# Reshaping a nanobody for a CTLH domain-containing protein

Our target was a CTLH domain-containing protein from Acrocarpospora corrugata, possibly just one domain of it: MAQDKAAEMLRNLVSFLRARSWNDSRRILDEHPELLYSAASDMLAIMIQDPQTTAMVYPGLSQAKRDPLLREHLGLLRRCREVGVGRAFAELEGR

Our starting binder was this nanobody: QVQLQESGGGLVQPGGSLRLSCAASGRTFSRYAMGWFRQAPGKGREFVASIDRDGTDTDYTDSVKGRFTISRDNAKNTMYLQMNNLKPEDTATYYCARKKPGYKGFFLESMEHWGQGTQVTVSS

Folding the sequences together gives this model.
């Protein structure tokens, strides 16, 4: 059902966001390639606009710390579509 | 192997200034993002400021914005924290740390090679 697929994508997106390392996020993305589709990045863009929702993703972080991290993930997903997963993740080195 | 050593702490009156240094051993300092953290007695270690490997992207905890400035000199393998208009609530042991390759953000678990710390005490 469409609701079941949306809920599953949200759970996988949250797992992708909550992973503590970019390697773990890469593994989650490899396992759930639907996160590369615009529906996932659109969902994340909507989530960023709602502090209550983002507080549920990162309950131990202030909004000042959540916002840059979430925007980095959104940029990464978009970059993956532009240049491929491997190159997008390689560009994170040194950050 | 990398070792970090903080220096520059001390006793200062409110409104005073101190400059902390974090000297890194080894040849790879310029490849890593770095952070300053602090721990007041009886409290957990908290984020103060961060700087990317080039020194162009910096961040600060809200309570120090406008008063503290993080910088780095990659030629000298040293990171700095200029602390102005110091307040009693800035009293803490200050630590520097290097961000682990491949980890997200400047959370405690994302940091490695912690220095031994330098004490900053702001008291009249």
């Amino acid at each position: 059902m469409a609701q079941d697929k949306a809920a599953e994508m949200l759970r996988n997106l949250v797992s992708f966001l909550r992973a503590r390392s970019w390697n773990d996020s890469r593994r989650i993305l490899d396992e759930h390639p639907e996160l590369l589709y615009s529906a996932a990045s659109d969902m994340l863009a909507i989530m960023i606009q709602d502090p209550q929702t983002t507080a549920m993703v990162y309950p131990g972080l202030s909004q000042a710390k959540r916002d840059p991290l979430l925007r980095e993930h959104l940029g990464l997903l978009r970059r993956c579509r532009e240049v491929g997963v491997g190159r997008a993740f390689a560009e994170l080195e040194g950050r | 192997q990398v070792q970090l050593q903080e220096s520059g702490g001390g006793l200062v009156q409110p409104g005073g200034s101190l400059r902390l240094s974090c000297a890194a051993s080894g040849r790879t300092f310029s490849r890593y993002a770095m952070g300053w953290f602090r721990q007041a007695p009886g409290k957990g270690r908290e984020f103060v400021a961060s700087i990317d490997r080039d020194g162009t992207d910096t961040d600060y905890t809200d309570s120090v914005k406008g008063r503290f400035t993080i910088s780095r000199d990659n030629a000298k393998n040293t990171m700095y924290l200029q602390m102005n208009n110091l307040k009693p609530e800035d009293t803490a042991t200050y630590y520097c740390a290097r961000k682990k390759p491949g980890y997200k953000g400047f959370f405690l678990e994302s940091m490695e090679h912690w220095g031994q710390g330098t004490q900053v005490t702001v008291s009249s």

The site took in the target's stretch from Phe16 to Ser25, nearby Leu61, Leu69 and His73, and its C-terminal end, from Phe89 to Arg95. Numbering ran sequentially along each chain, without an antibody scheme. Every structure and binding effect here was computed, and none was measured. Each mutant was built on, and compared with, the best design so far, the parent sequence.

## 1. Position 104

We examined aspartate in place of the binder's Lys104, and the prediction was a large loss relative to the parent sequence. This CDR3 lysine had lain against the target's Ala19 to Trp22 and His73, hydrogen bonding to the backbone of Phe16, Leu17, Ala19 and Arg20, and to Ser25 and His73. Backbone carbonyls suit an ammonium group, so a short acid was probably a poor match. The mutant had no reliable pose.

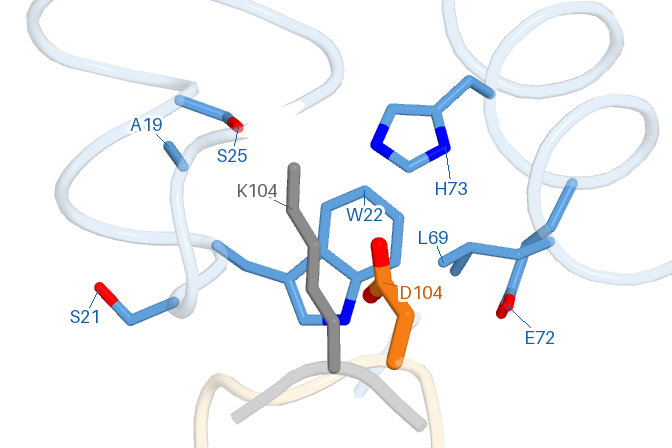
Aspartate in place of Lys104, overlaid on the parent's pose near Trp22, Ser25 and His73, with the old side chain gray, the new one orange and target residues blue. The close-ups each come from a single predicted structure, whose polar contacts are dashed; only those that persist from model to model count as bonds in the text.

## 2. Position 104

With serine in place of Lys104, predicted binding seemed far weaker, and the binder could not be placed with confidence. Serine brought no negative charge, which suggested that losing lysine's reach and positive charge was damaging enough.

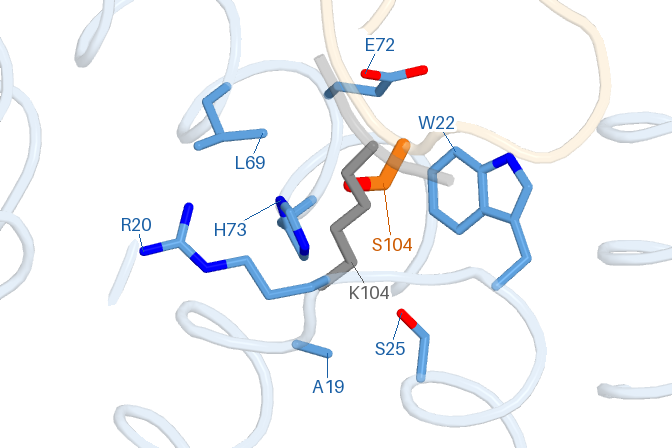
Serine in place of Lys104, beside the target's Ala19, Trp22 and His73.

## 3. Positions 99, 103 and 107

Aspartate in place of Lys99, leucine in place of Tyr103 and tyrosine in place of Phe107 were expected to weaken binding greatly. Lys99 had packed against the target's Arg95 and hydrogen bonded to its backbone, Tyr103 had rested on Ser21, and Phe107 on Arg20, Leu61 and Leu69. No dependable pose emerged. The charge reversal near the target's C-terminus was one suspect, but it was not isolated.

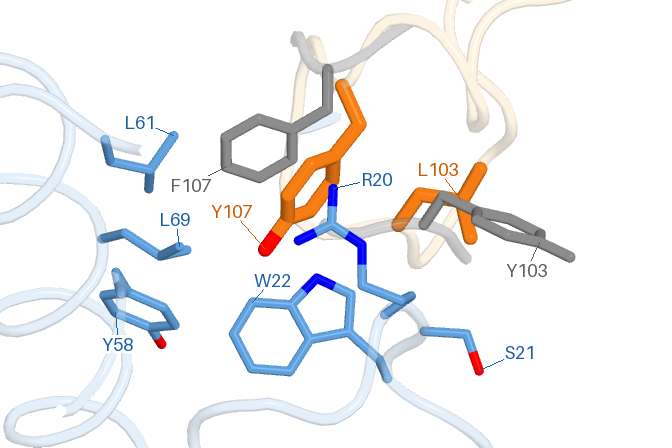
Tyrosine in place of Phe107 and leucine in place of Tyr103, overlaid on the parent's pose near Arg20, Ser21 and Leu61.

## 4. Position 104

With asparagine in place of Lys104, modelled binding worsened, though less drastically than with aspartate or serine. An amide can donate hydrogen bonds, but this one was short and uncharged. The pose was too uncertain to explain the milder loss.

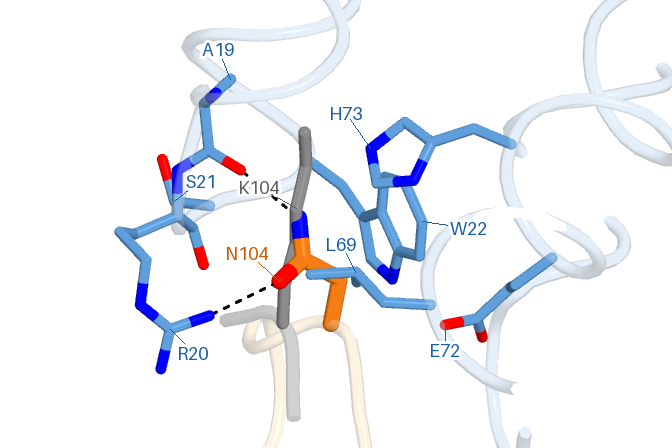
Asparagine in place of Lys104, near the target's Ala19, Arg20 and His73.

## 5. Position 110

For tryptophan in place of the binder's Ser110, the computed result was a heavy loss, with no trustworthy pose. Serine had only grazed the target's Arg20, so lost contacts explained little. Perhaps the rigid indole crowded CDR3.

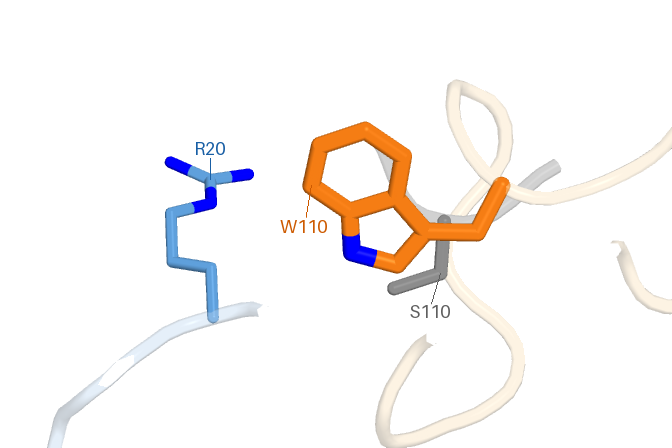
Tryptophan in place of Ser110, with the target's Arg20.

## 6. Positions 102, 104 and 109

With tyrosine in place of Gly102, threonine in place of Lys104 and tyrosine in place of Glu109, predicted strength fell far below the parent sequence's. Gly102 had made a backbone hydrogen bond with the target's Trp22, and Glu109 a salt bridge with Arg20. The complex became uncertain, and since losing the lysine could have sufficed, neither tyrosine could be judged.

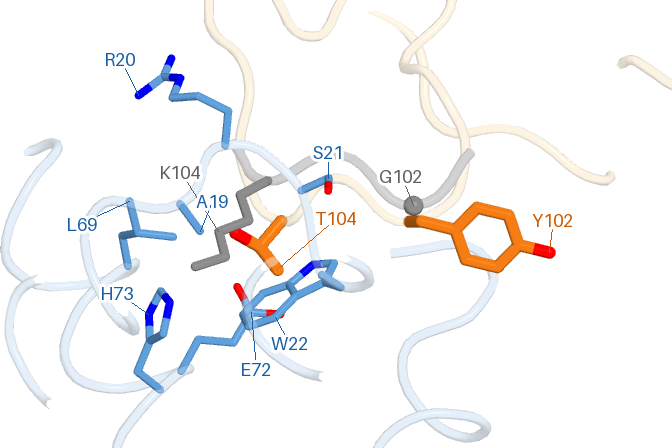
Threonine in place of Lys104 and tyrosine in place of Gly102, overlaid on the parent's pose near Arg20, Trp22 and His73.

## 7. Position 104

Proline in place of Lys104 was predicted to weaken binding severely, and left the pose unresolved. Proline lacks both the ammonium group and a backbone NH, so it may also have upset the backbone pairing with the target's Arg20.

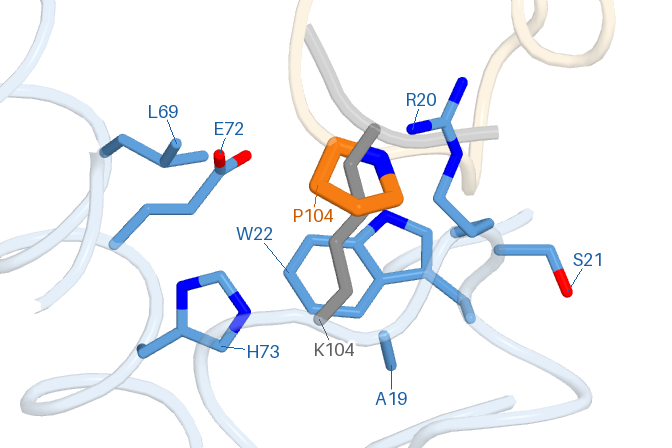
Proline in place of Lys104, beside the target's Arg20, Ser21 and Trp22.

## 8. Positions 102, 104 and 107

With serine in place of Gly102, asparagine in place of Lys104 and leucine in place of Phe107, computed binding worsened sharply, without a credible pose. The loss exceeded that for asparagine alone, hinting at a further cost from restricting the flexible glycine or shrinking the side chain against the target's Leu61 and Leu69.

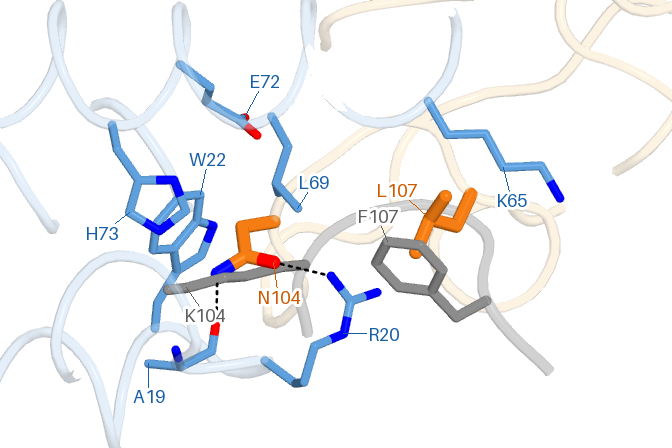
Asparagine in place of Lys104 and leucine in place of Phe107, near the target's Arg20, Leu69 and His73.

## 9. Position 53

We examined lysine in place of Arg53, in the binder's CDR2, and the prediction was a gain over the parent sequence. Arginine had packed against the target's Gly94. Lysine kept that contact and the positive charge, and added a backbone-to-backbone hydrogen bond with Gly94. Its slimmer tip may have let the main chains settle together. This mutant became the parent sequence.

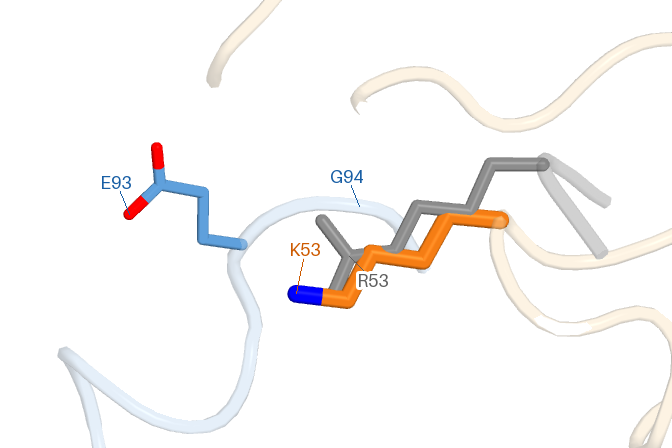
Lysine in place of Arg53, beside the target's Glu93 and Gly94.

## 10. Position 103

With valine in place of the binder's Tyr103, predicted binding seemed stronger, and the mutation was carried forward. Tyrosine by now only brushed the target's Arg20, Ser21 and Trp22, as did valine, so the contacts did not explain the gain. A beta-branched residue might have steadied the loop beside Lys104.

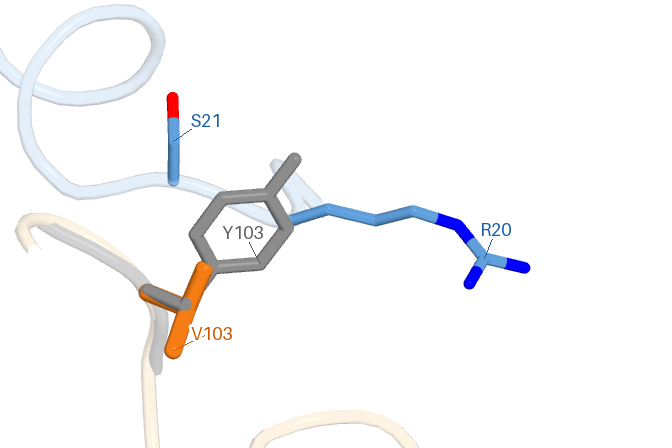
Valine in place of Tyr103, near the target's Arg20 and Ser21.

## 11. Positions 57, 103 and 104

Valine in place of Asp57, phenylalanine in place of Val103 and proline in place of Lys104 were expected to weaken binding greatly. The binder gave up Asp57's salt bridge to the target's Arg95, and had no clear placement. Proline had already been very costly alone, which obscured the other mutations.

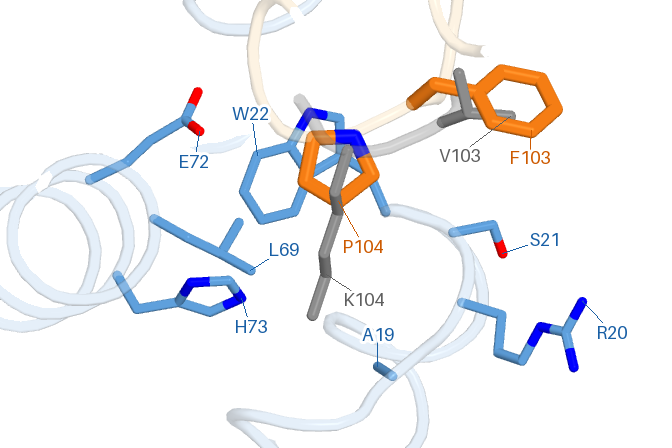
Proline in place of Lys104 and phenylalanine in place of Val103, near the target's Arg20, Ser21 and Trp22.

## 12. Position 53

With leucine in place of Lys53, modelled binding worsened steeply. The lysine had packed and hydrogen bonded at the target's Gly94, whereas the mutant had no reliable pose. Since arginine had also been accommodated, a long, positive side chain probably suited the neighborhood of Glu93 and the C-terminus.

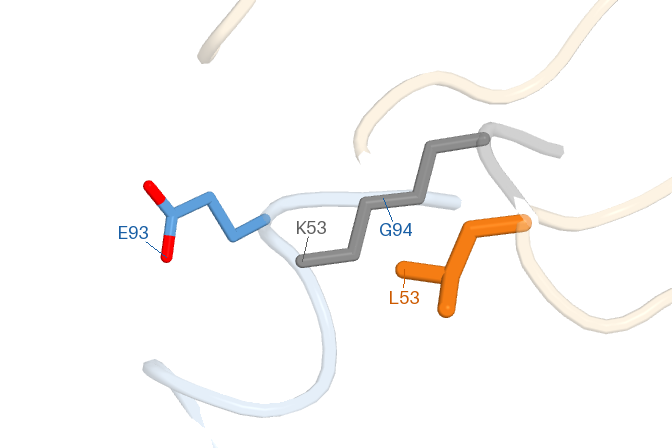
Leucine in place of Lys53, beside the target's Glu93 and Gly94.

## 13. Positions 52, 104 and 106

For alanine in place of Asp52, asparagine in place of Lys104 and serine in place of Phe106, the computed result was a large loss and an uncertain complex. Asp52 had skimmed the target's Gly94 and Arg95, and Phe106 only Arg95. The missing lysine likely contributed, though the other two may have supported the binder's loops.

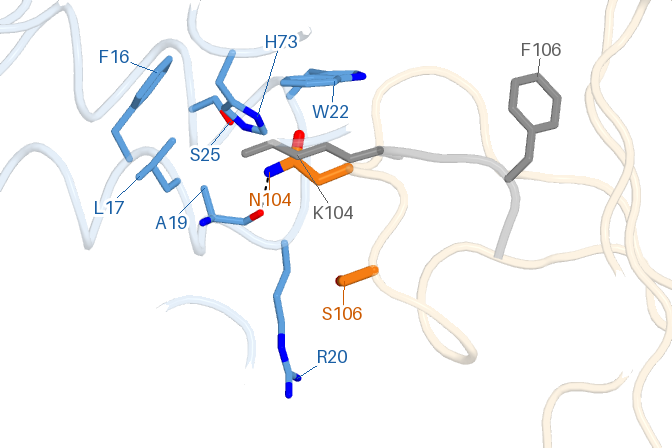
Asparagine in place of Lys104 and serine in place of Phe106, with the target's Phe16, Ala19 and His73.

## 14. Position 104

With aspartate in place of Lys104, now alongside Lys53 and Val103, predicted strength was far lower than for the parent sequence. Again no firm pose emerged. Those earlier gains apparently could not replace the lysine's hydrogen bonds around the target's Ala19.

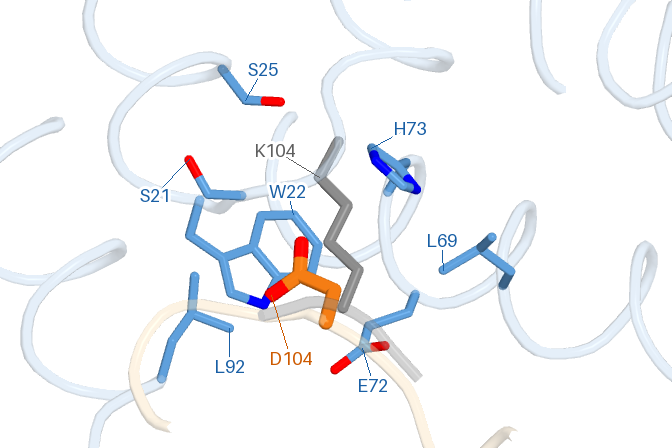
Aspartate in place of Lys104, overlaid on the parent's pose near Trp22, Ser25 and His73.

## 15. Positions 102, 109 and 110

Phenylalanine in place of Gly102, aspartate in place of Glu109 and leucine in place of Ser110 were predicted to strengthen binding. Phe102 kept the backbone hydrogen bond with the target's Trp22 and added packing against Trp22 and Glu93. Asp109 preserved the salt bridge to Arg20, and Leu110 packed against that arginine, where serine had held no steady contact.

In exchange, the binder's Lys104 lost its bond to Leu17, and Phe107 left Leu69. The new packing plausibly outweighed this, though no single mutation could claim the credit. All three entered the parent sequence.

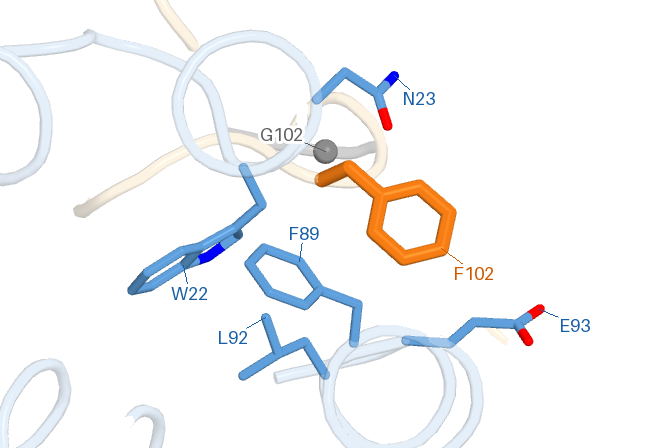
Phenylalanine in place of Gly102, beside the target's Trp22, Phe89 and Glu93.

## 16. Position 102

With valine in place of the binder's Phe102, computed binding worsened greatly. The backbone bond to the target's Trp22 survived, but packing shifted from Trp22 and Glu93 to Asn23. This suggested that the ring's reach and flat face mattered here. Glycine had been tolerated earlier, so valine's branching may also have been awkward.

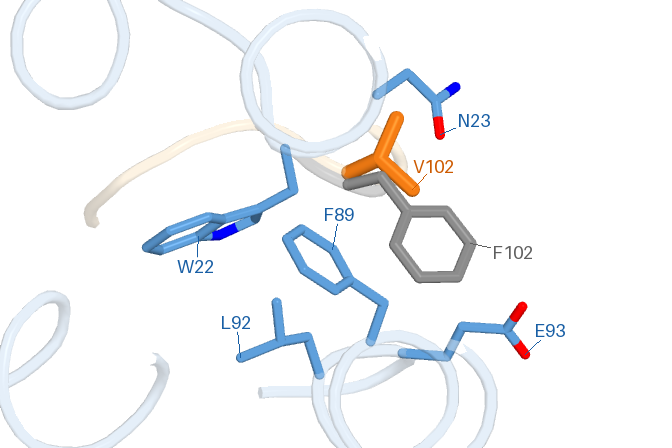
Valine in place of Phe102, near the target's Trp22, Asn23 and Glu93.

## 17. Position 104

We examined tryptophan in place of Lys104, and the prediction was a major loss, with no convincing pose. Bulk apparently could not substitute for a slender, charged chain reaching the target's Phe16 and Ala19 backbone.

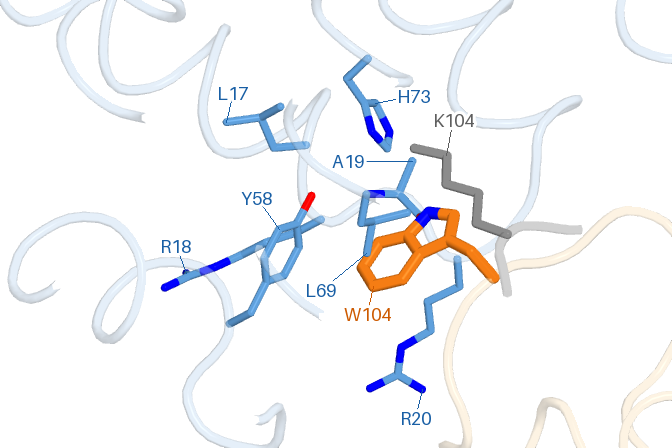
Tryptophan in place of Lys104, near the target's Leu17, Ala19 and His73.

## 18. Positions 104, 106 and 109

With leucine in place of Lys104, arginine in place of Phe106 and tyrosine in place of Asp109, predicted binding seemed much weaker and the pose doubtful. The mutant gave up the lysine's ammonium group and the acid paired with the target's Arg20, and put positive charge near Arg95. Any of these could have hurt.

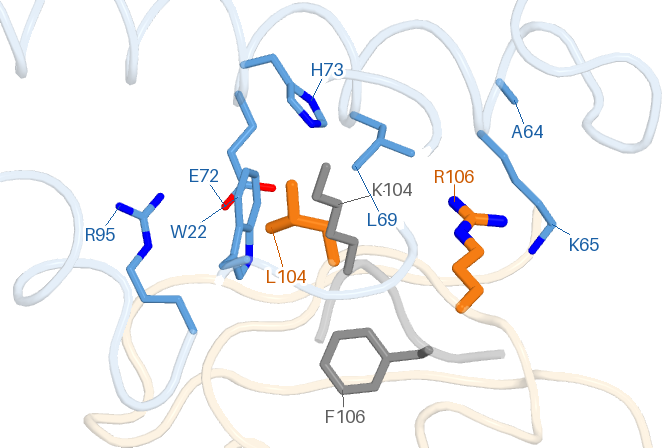
Leucine in place of Lys104 and arginine in place of Phe106, overlaid on the parent's pose near Trp22, His73 and Arg95.

## 19. Position 31

Glutamine in place of Arg31, in the binder's CDR1, was expected to leave binding about unchanged. A salt bridge to the target's Glu93 gave way to a faint contact with Gly94. Perhaps that bridge was worth little in competition with water. The parent sequence kept its arginine.

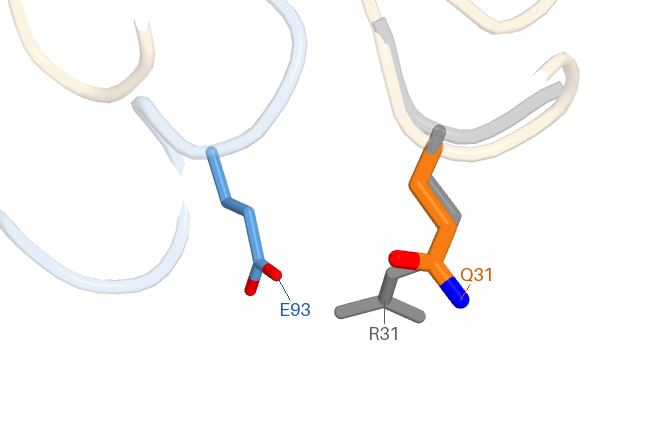
Glutamine in place of Arg31, with the target's Glu93.

## What the predictions favored

The best design carried Lys53, Phe102, Val103, Asp109 and Leu110, and was predicted to bind far better than the start, with a confidently modelled interface: QVQLQESGGGLVQPGGSLRLSCAASGRTFSRYAMGWFRQAPGKGREFVASIDKDGTDTDYTDSVKGRFTISRDNAKNTMYLQMNNLKPEDTATYYCARKKPFVKGFFLDLMEHWGQGTQVTVSS

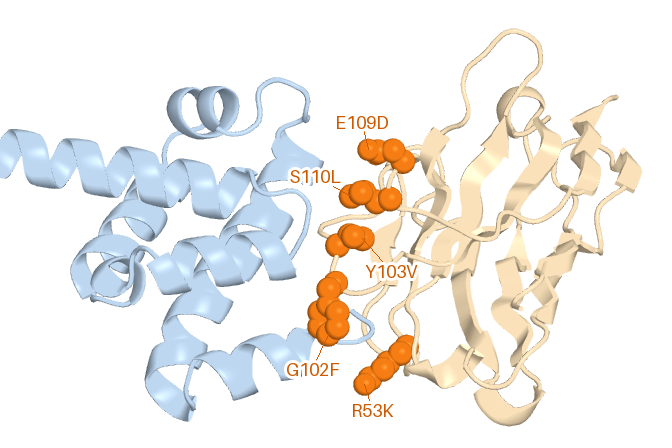
The final complex, with the target pale blue, the binder pale orange and the changed side chains as orange spheres.

Above all, the predictions favored lysine at binder position 104, hydrogen bonding to the target's Phe16 and Ala19 backbone, Ser25 and His73. They preferred phenylalanine to valine at 102, against Trp22 and Glu93, lysine at 53, against Gly94, and valine to tyrosine at 103.

The favored design also met the target's Arg20 with an acid at 109 and leucine at 110, Leu61 with Phe107, and Arg95 with Ala33 and Lys99, although these contributions were never isolated. The salt bridge from binder position 31 appeared dispensable. What the predictions argued against was leucine at 53, valine at 102, tryptophan at 110, and every replacement tried for Lys104.